Q: The target is the 4-fold beta flower domain-containing protein from Anaerovorax sp. IOR16.

Target sequence: MTKLWTWSGKFFGYRDGDNLWTYTGNHIGKLKGDIVFDKTGMYIGEIKSEKRLIFHMSHINRTLSPFSPHPRRATISRYSDYPGYAMYAGYKDFDYKKYLE

Starting nanobody, numbered sequentially along the chain: QVQLVESGGGLVQAGGSLRLSCAASGYTGSIDFIGWFRQAPGKEREGVAAMDIAEGELLYADSVKGRFTISRDKGKNTVYLQMDSLKPEDTATYYCAAMIYSRDLTVYHHWGQGTQVTVSS

Here is the predicted structure of the unmutated complex.
């Protein structure tokens, strides 16, 4: 289980095998390598620098087979936020607000 | 159904300018991200310029910074790409694309049909 923060340093949740979970226990994505896809198989972001979620606009056309999310898990403790990283051209922060309750 | 309609492409000499338009219609929910992508023959499609509407952020590829400007018409769902100081390497089919979130947080990617931009030397 690998804890994940956004590029701006917000604690988001964790990867467990090929599944992306929020710290509130929601299964919101599946991974192929470091590329994150939502339940319809559409690109929503990727892991960069081992532990940071980011969005790369040129990768929007990547897809995976759709999946059914697993049932909600118990909420885990919210870890401390990290400092944000400088942004690259053509990237933006992972859109974490839609997934965290 | 969602429709994205591009216009404004054409043939232009190097150093010239073009303005592309993308009109979006027929969607439910919100457009959170919309922008321009291009594909030259034999190359992968790449992001050119985009607008994160939810955060009010503009994104540009390094190759177009300072030359291209993305903007949005207030009151209309039309996004523009002003392309200045065009170079032959900007020759490509330009596509408009949007990410739309439904109420159940399902993400939909929609693409226009494309408009050709050809920059002659």
């Amino acid at each position: 289980m690998t804890k994940l923060w956004t590029w701006s340093g917000k604690f988001f949740g964790y990867r467990d095998g090929d599944n992306l979970w929020t710290y509130t226990g929601n299964h919101i994505g599946k991974l192929k390598g470091d590329i994150v896809f939502d339940k319809t198989g559409m690109y929503i972001g990727e892991i960069k620098s081992e532990k940071r979620l980011i969005f790369h606009m040129s990768h929007i056309n990547r897809t995976l087979s759709p999946f059914s999310p697993h049932p909600r898990r118990a909420t885990i403790s919210r870890y401390s936020d990290y400092p944000g990283y400088a942004m690259y051209a053509g990237y933006k922060d992972f859109d974490y607000k839609k997934y965290l309750e | 159904q969602v429709q994205l309609v591009e216009s404004g492409g054409g043939l232009v000499q190097a150093g010239g300018s073009l303005r592309l338009s993308c009109a979006a219609s027929g969607y439910t929910g919100s457009i959170d991200f919309i922008g321009w992508f291009r594909q030259a023959p034999g190359k992968e499609r790449e992001g050119v310029a985009a607008m994160d509407i939810a955060e009010g952020e503009l994104l540009y590829a390094d190759s177009v910074k300072g030359r291209f400007t993305i903007s949005r018409d207030k009151g209309k769902n039309t996004v523009y790409l002003q392309m200045d100081s065009l170079k032959p390497e900007d020759t490509a089919t330009y596509y408009c694309a949007a990410m739309i979130y439904s109420r159940d947080l399902t993400v939909y990617h929609h693409w226009g049909q494309g408009t050709q931009v050809t920059v002659s030397s």

A: All structures and binding outcomes here are computed by a model, not measured.

Q: The binder's H109, in CDR3, rests against the target's M42, Y43 and I60 and hydrogen-bonds to the backbone of Y43 and I60. Tell me whether H109A affects binding.

A: It seems to: predicted binding weakens sharply. The mutant has no reliable docked position. Alanine's methyl group can neither form those hydrogen bonds nor cover the same surface, which probably explains the loss.

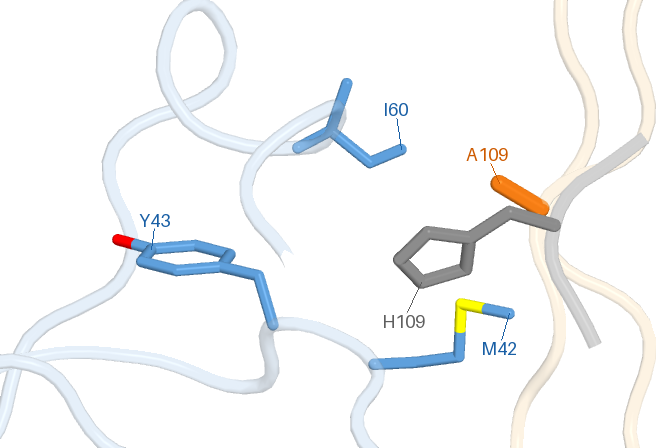
H109A overlaid on the starting pose near the target's M42, Y43 and I60, with the old side chain gray, the new one orange and target residues blue. Each close-up shows one of several predicted models, with close polar atoms joined by dashes; the text counts only contacts that most of the models share.

Q: L105, also in CDR3, lies against the target's K98. Is the L105I mutant going to bind worse?

A: Yes, much worse by prediction, and its placement is uncertain. Isoleucine is just as large and hydrophobic but branches closer to the backbone, so shape may matter here.

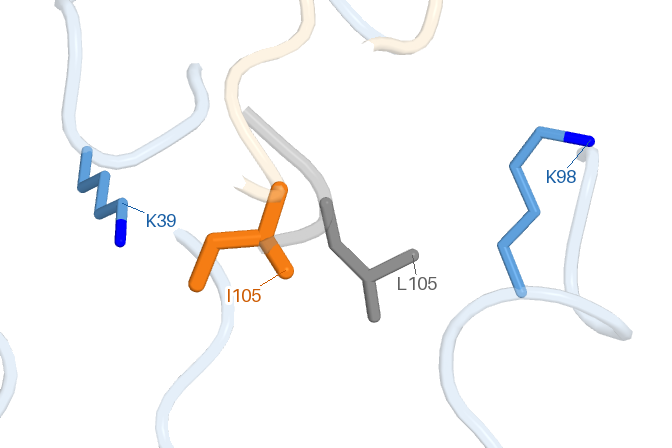
L105I overlaid on the starting pose, with the target's K39 and K98.

Q: Is L105M, at that same contact with the target's K98, a gain or a loss?

A: Seemingly a large loss, with no dependable complex predicted. Methionine is unbranched and more flexible. Taken with isoleucine, this suggests that the site needs leucine's particular shape as well as its hydrophobicity.

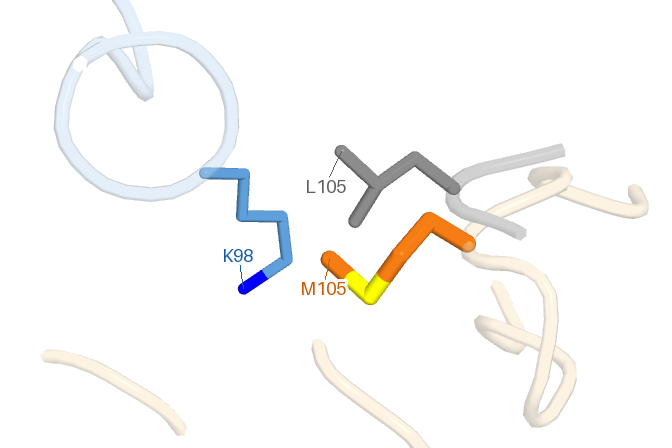
L105M overlaid on the starting pose, with the target's K98.

Q: The binder's G29, in CDR1, makes no lasting contact with the target. Tell me whether G29S affects binding.

A: It seems to: predicted binding improves, and this mutant becomes the template, the design that further changes build on. Serine makes no lasting contact either. The target's D95 now has the binder's D52 as a like-charged neighbor instead of D32. Serine may steady the loop, but the contacts don't explain the gain.

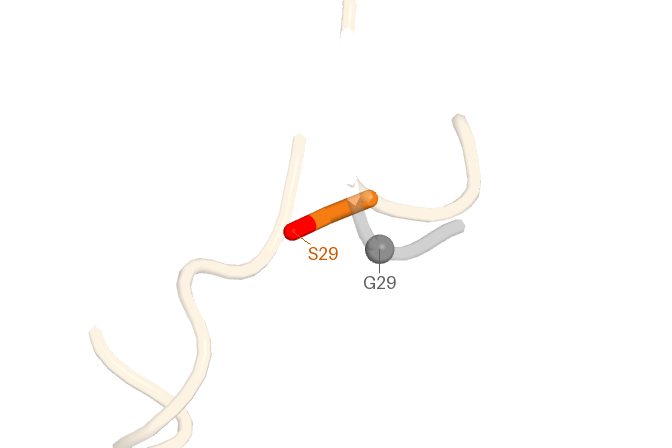
G29S, with no target residue near enough to be drawn.

Q: Y101, in CDR3, leans on the target's K98. Is Y101R going to bind worse?

A: Yes, far worse in the model, which finds no convincing arrangement for the pair. An aromatic ring suits lysine's long carbon chain, whereas arginine brings a positive charge that K98 probably repels.

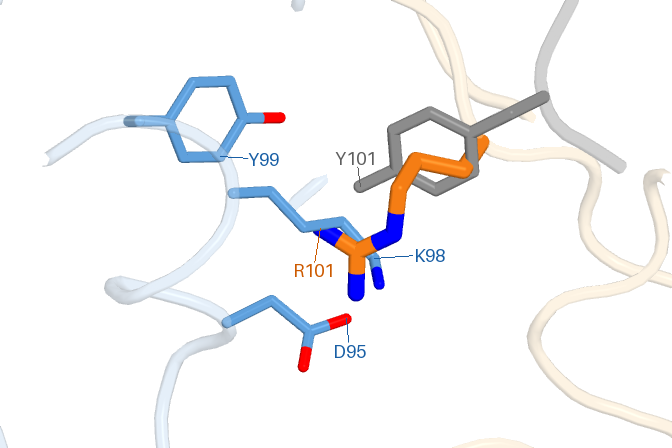
Y101R overlaid on the template's pose, with the target's D95, K98 and Y99.

Q: The binder's H109 still meets the target's M42, Y43 and I60. Is H109R a gain or a loss?

A: A predicted gain, so it joins G29S in the template. Arginine gives up Y43 but keeps M42, I60 and the bond to I60's backbone, and it now touches and hydrogen-bonds to the target's N61. The binder's W111 also bonds to N61, while its F33 leaves I60 and its D52 no longer sits close to the target's D95. A long hydrogen-bond donor seems to suit this site, covering nonpolar side chains while reaching polar partners.

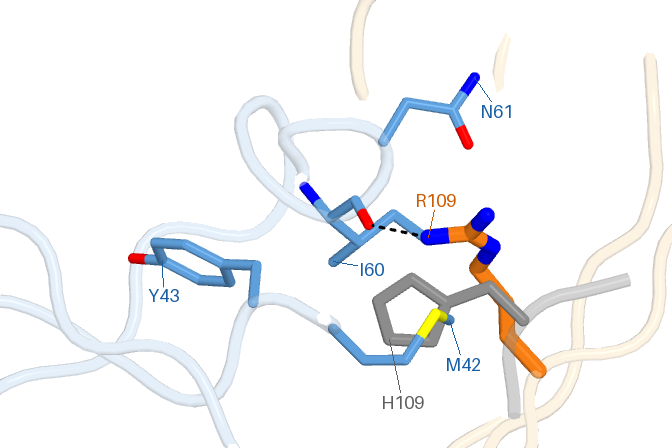
H109R with the target's M42, Y43, I60 and N61.

Q: D32, in CDR1, forms a salt bridge with the target's K98. Tell me whether D32Y affects binding.

A: It doesn't appear to in the predictions, so the template keeps D32. Tyrosine loses the bridge and only grazes the target's D95. Elsewhere, the binder's F33 meets the target's M57, Y101 hydrogen-bonds to D95, and T106 meets D38. Either these compensate or the bridge contributes little.

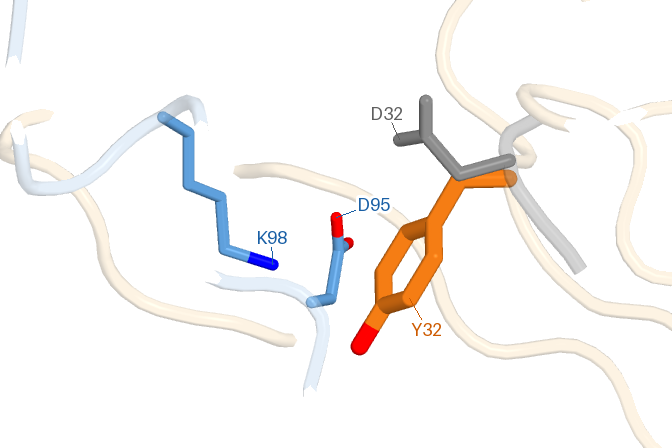
D32Y with the target's D95 and K98.

Q: L59, in CDR2, nestles against the target's M57, Y91 and K92. Is L59W going to bind worse?

A: Yes, it is expected to be much worse, and no trustworthy binding mode emerges. Leucine already reaches these neighbors, so tryptophan's rigid double ring probably crowds them.

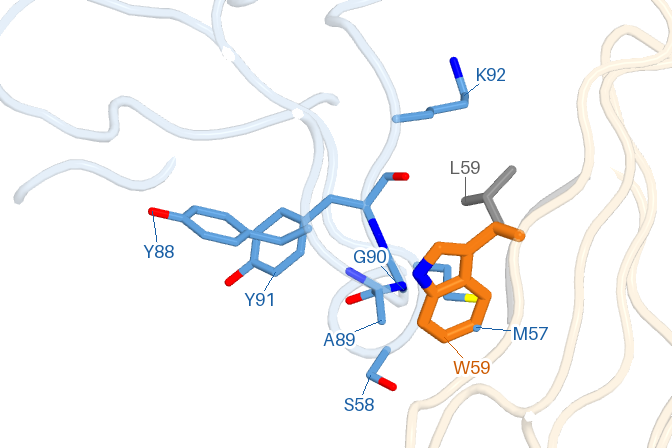
L59W overlaid on the template's pose, with the target's M57, S58, Y88, A89, G90, Y91 and K92.

Q: F33, in CDR1, sits against the target's F55 and K92. Is F33W a gain or a loss?

A: A heavy predicted loss, with the docking left unresolved. The side chain stays aromatic, but it is wider and carries a polar NH, and may no longer fit against F55 and K92.

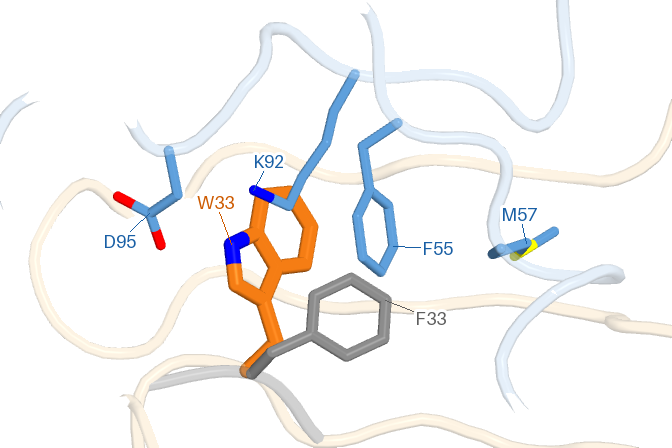
F33W overlaid on the template's pose, with the target's F55, M57, K92 and D95.

Q: The template's R109 touches the target's M42, I60 and N61, hydrogen-bonding to N61 and to I60's backbone. Tell me whether R109Y affects binding.

A: It seems to: computed binding falls steeply, and the mutant cannot be placed with confidence. Histidine and arginine both offer nitrogen donors, alanine offers none, and tyrosine holds its hydroxyl at the far end of a rigid ring. A well-placed donor probably matters more than bulk.

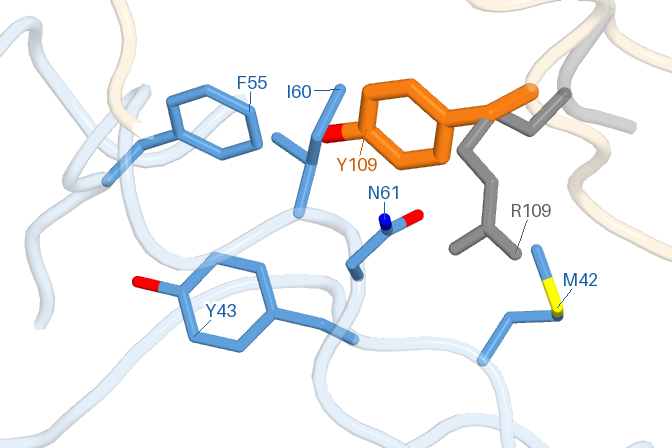
R109Y overlaid on the template's pose, with the target's M42, Y43, F55, I60 and N61.

Q: E57, in CDR2, just brushes the target's K92. Is E57Q going to bind worse?

A: No, the prediction is about equal, and the template stays. Glutamine has only glancing contact with the target's Y91 and K92. The negative charge apparently adds little at this edge, even near a lysine.

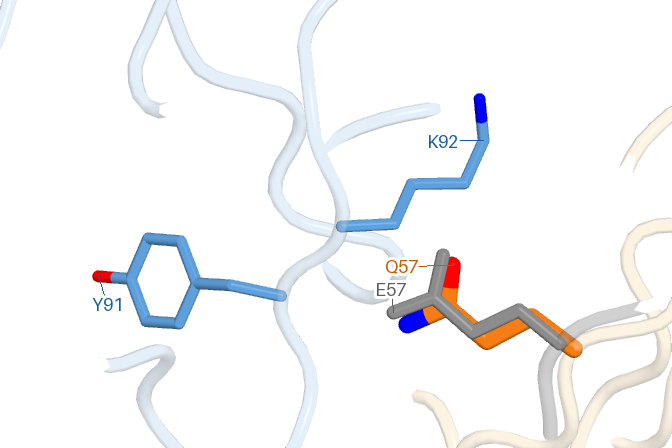
E57Q with the target's Y91 and K92.

Q: M99, in CDR3, presses against the target's F55 and I60. Is M99V a gain or a loss?

A: Seemingly a loss in the model. Valine drops F55 and scarcely reaches I60, although the binder's V107 gains contact with the target's D38. It is likely too short to fill this hydrophobic patch.

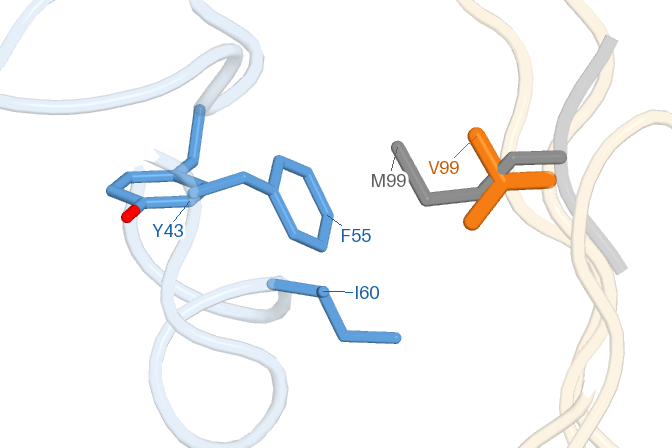
M99V with the target's Y43, F55 and I60.

Q: D52, in CDR2, lies against the target's K92 and forms a salt bridge with it. Tell me whether D52H affects binding.

A: It seems to: predicted binding is far weaker, with no settled position on the target. Histidine removes the negative charge and adds a ring. This bridge may matter more than D32's, though the extra bulk could also be responsible.

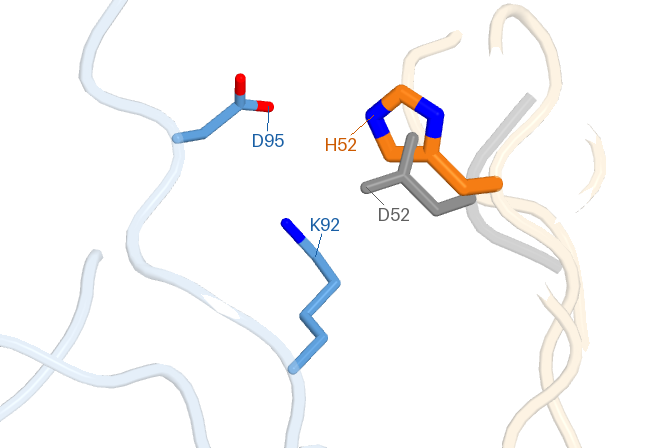
D52H overlaid on the template's pose, with the target's K92 and D95.

Q: The template still has M99 against the target's F55 and I60. Is M99L going to bind worse?

A: No, it is predicted to bind better, and L99 enters the template alongside S29 and R109. Leucine keeps both contacts. The binder's L105 regains contact with the target's K98, while its V107 loses the target's I44. Leucine reaches farther than valine and is less flexible than methionine, which may let it fill the patch more steadily.

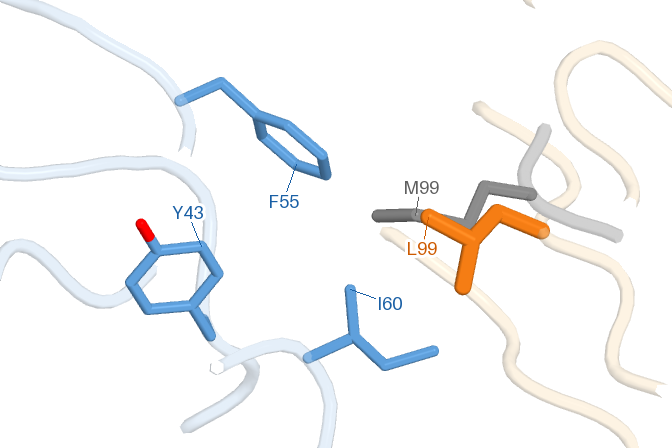
M99L with the target's Y43, F55 and I60.

Q: The binder's L105 now rests on the target's K98 and Y99. Is L105R a gain or a loss?

A: A large predicted loss. The binder shifts on the target, and arginine leaves K98 and Y99, making only faint contact with the target's E101. Repulsion from K98 may contribute, but uncharged isoleucine and methionine also fare badly, so losing leucine's fit is the likelier common cause.

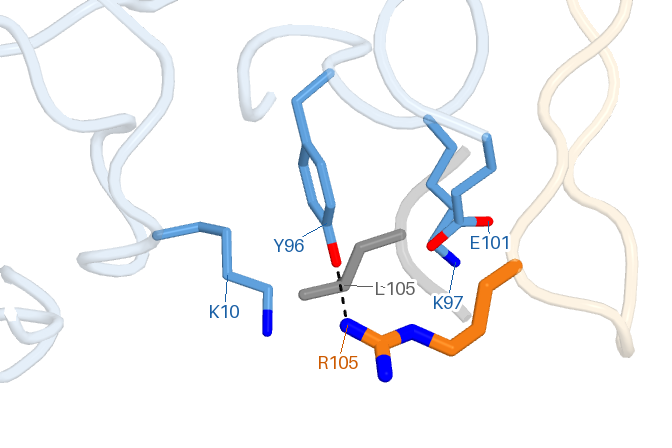
L105R with the template overlaid on the mutant's pose, showing the target's K10, Y96, K97 and E101.

Q: The binder's A97, at the base of CDR3, lightly touches the target's I60. Tell me whether A97Q affects binding.

A: It seems to: modelled binding drops greatly, and no credible complex results. Light contact need not mean spare room. The longer, polar glutamine may crowd I60 or disturb the base of the loop.

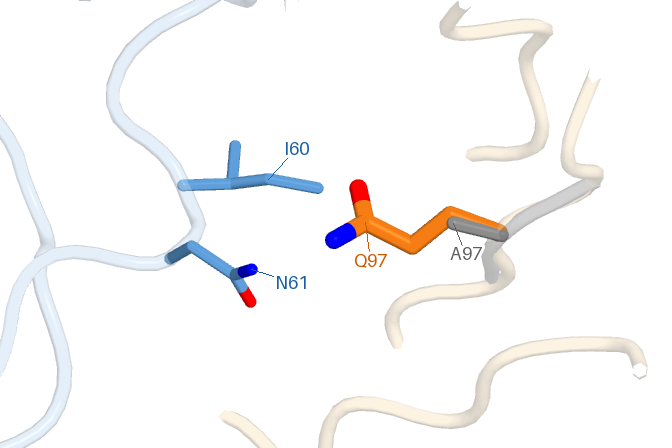
A97Q overlaid on the template's pose, with the target's I60 and N61.

Q: Which design comes out best?

A: The one carrying G29S, H109R and M99L. It is predicted to bind far better than the starting nanobody, and its interface is modelled with confidence.

Final sequence: QVQLVESGGGLVQAGGSLRLSCAASGYTSSIDFIGWFRQAPGKEREGVAAMDIAEGELLYADSVKGRFTISRDKGKNTVYLQMDSLKPEDTATYYCAALIYSRDLTVYRHWGQGTQVTVSS

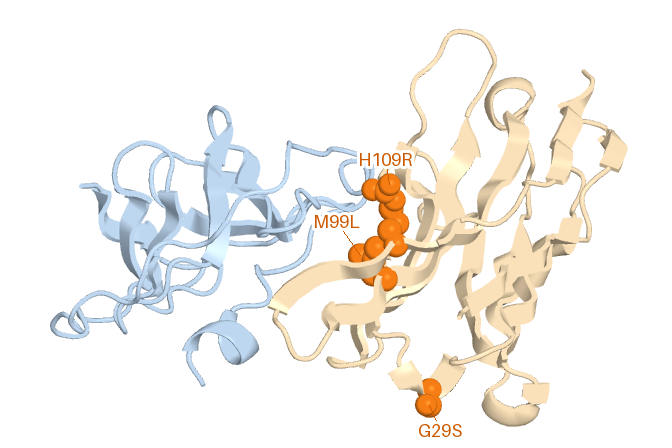
The whole final complex, with the target pale blue, the binder pale orange and the side chains that differ from the start as orange spheres.

Q: What does this target want from a binder?

A: The predictions favor closely fitted hydrophobic side chains around the target's F55 and I60, with leucine at binder position 99, phenylalanine at 33 and a small alanine at 97. The framework's F37 and W111 also cover I60, though neither is varied here. At 109 they favor a nitrogen donor, preferably arginine, that reaches the target's N61 and the backbone of I60.

Around the target's K92, the preferred binder residues are aspartate at 52 for the salt bridge and leucine at 59. Along the target's helix at K98 and Y99, they are tyrosine at 101 and leucine specifically at 105. Serine is favored at binder position 29 for unclear reasons, while 32 and 57 tolerate the changes tried.

The predictions argue against extra bulk at binder positions 33, 59 and 97, a shorter side chain at 99, alanine or tyrosine at 109, histidine at 52, and arginine facing the target's K98.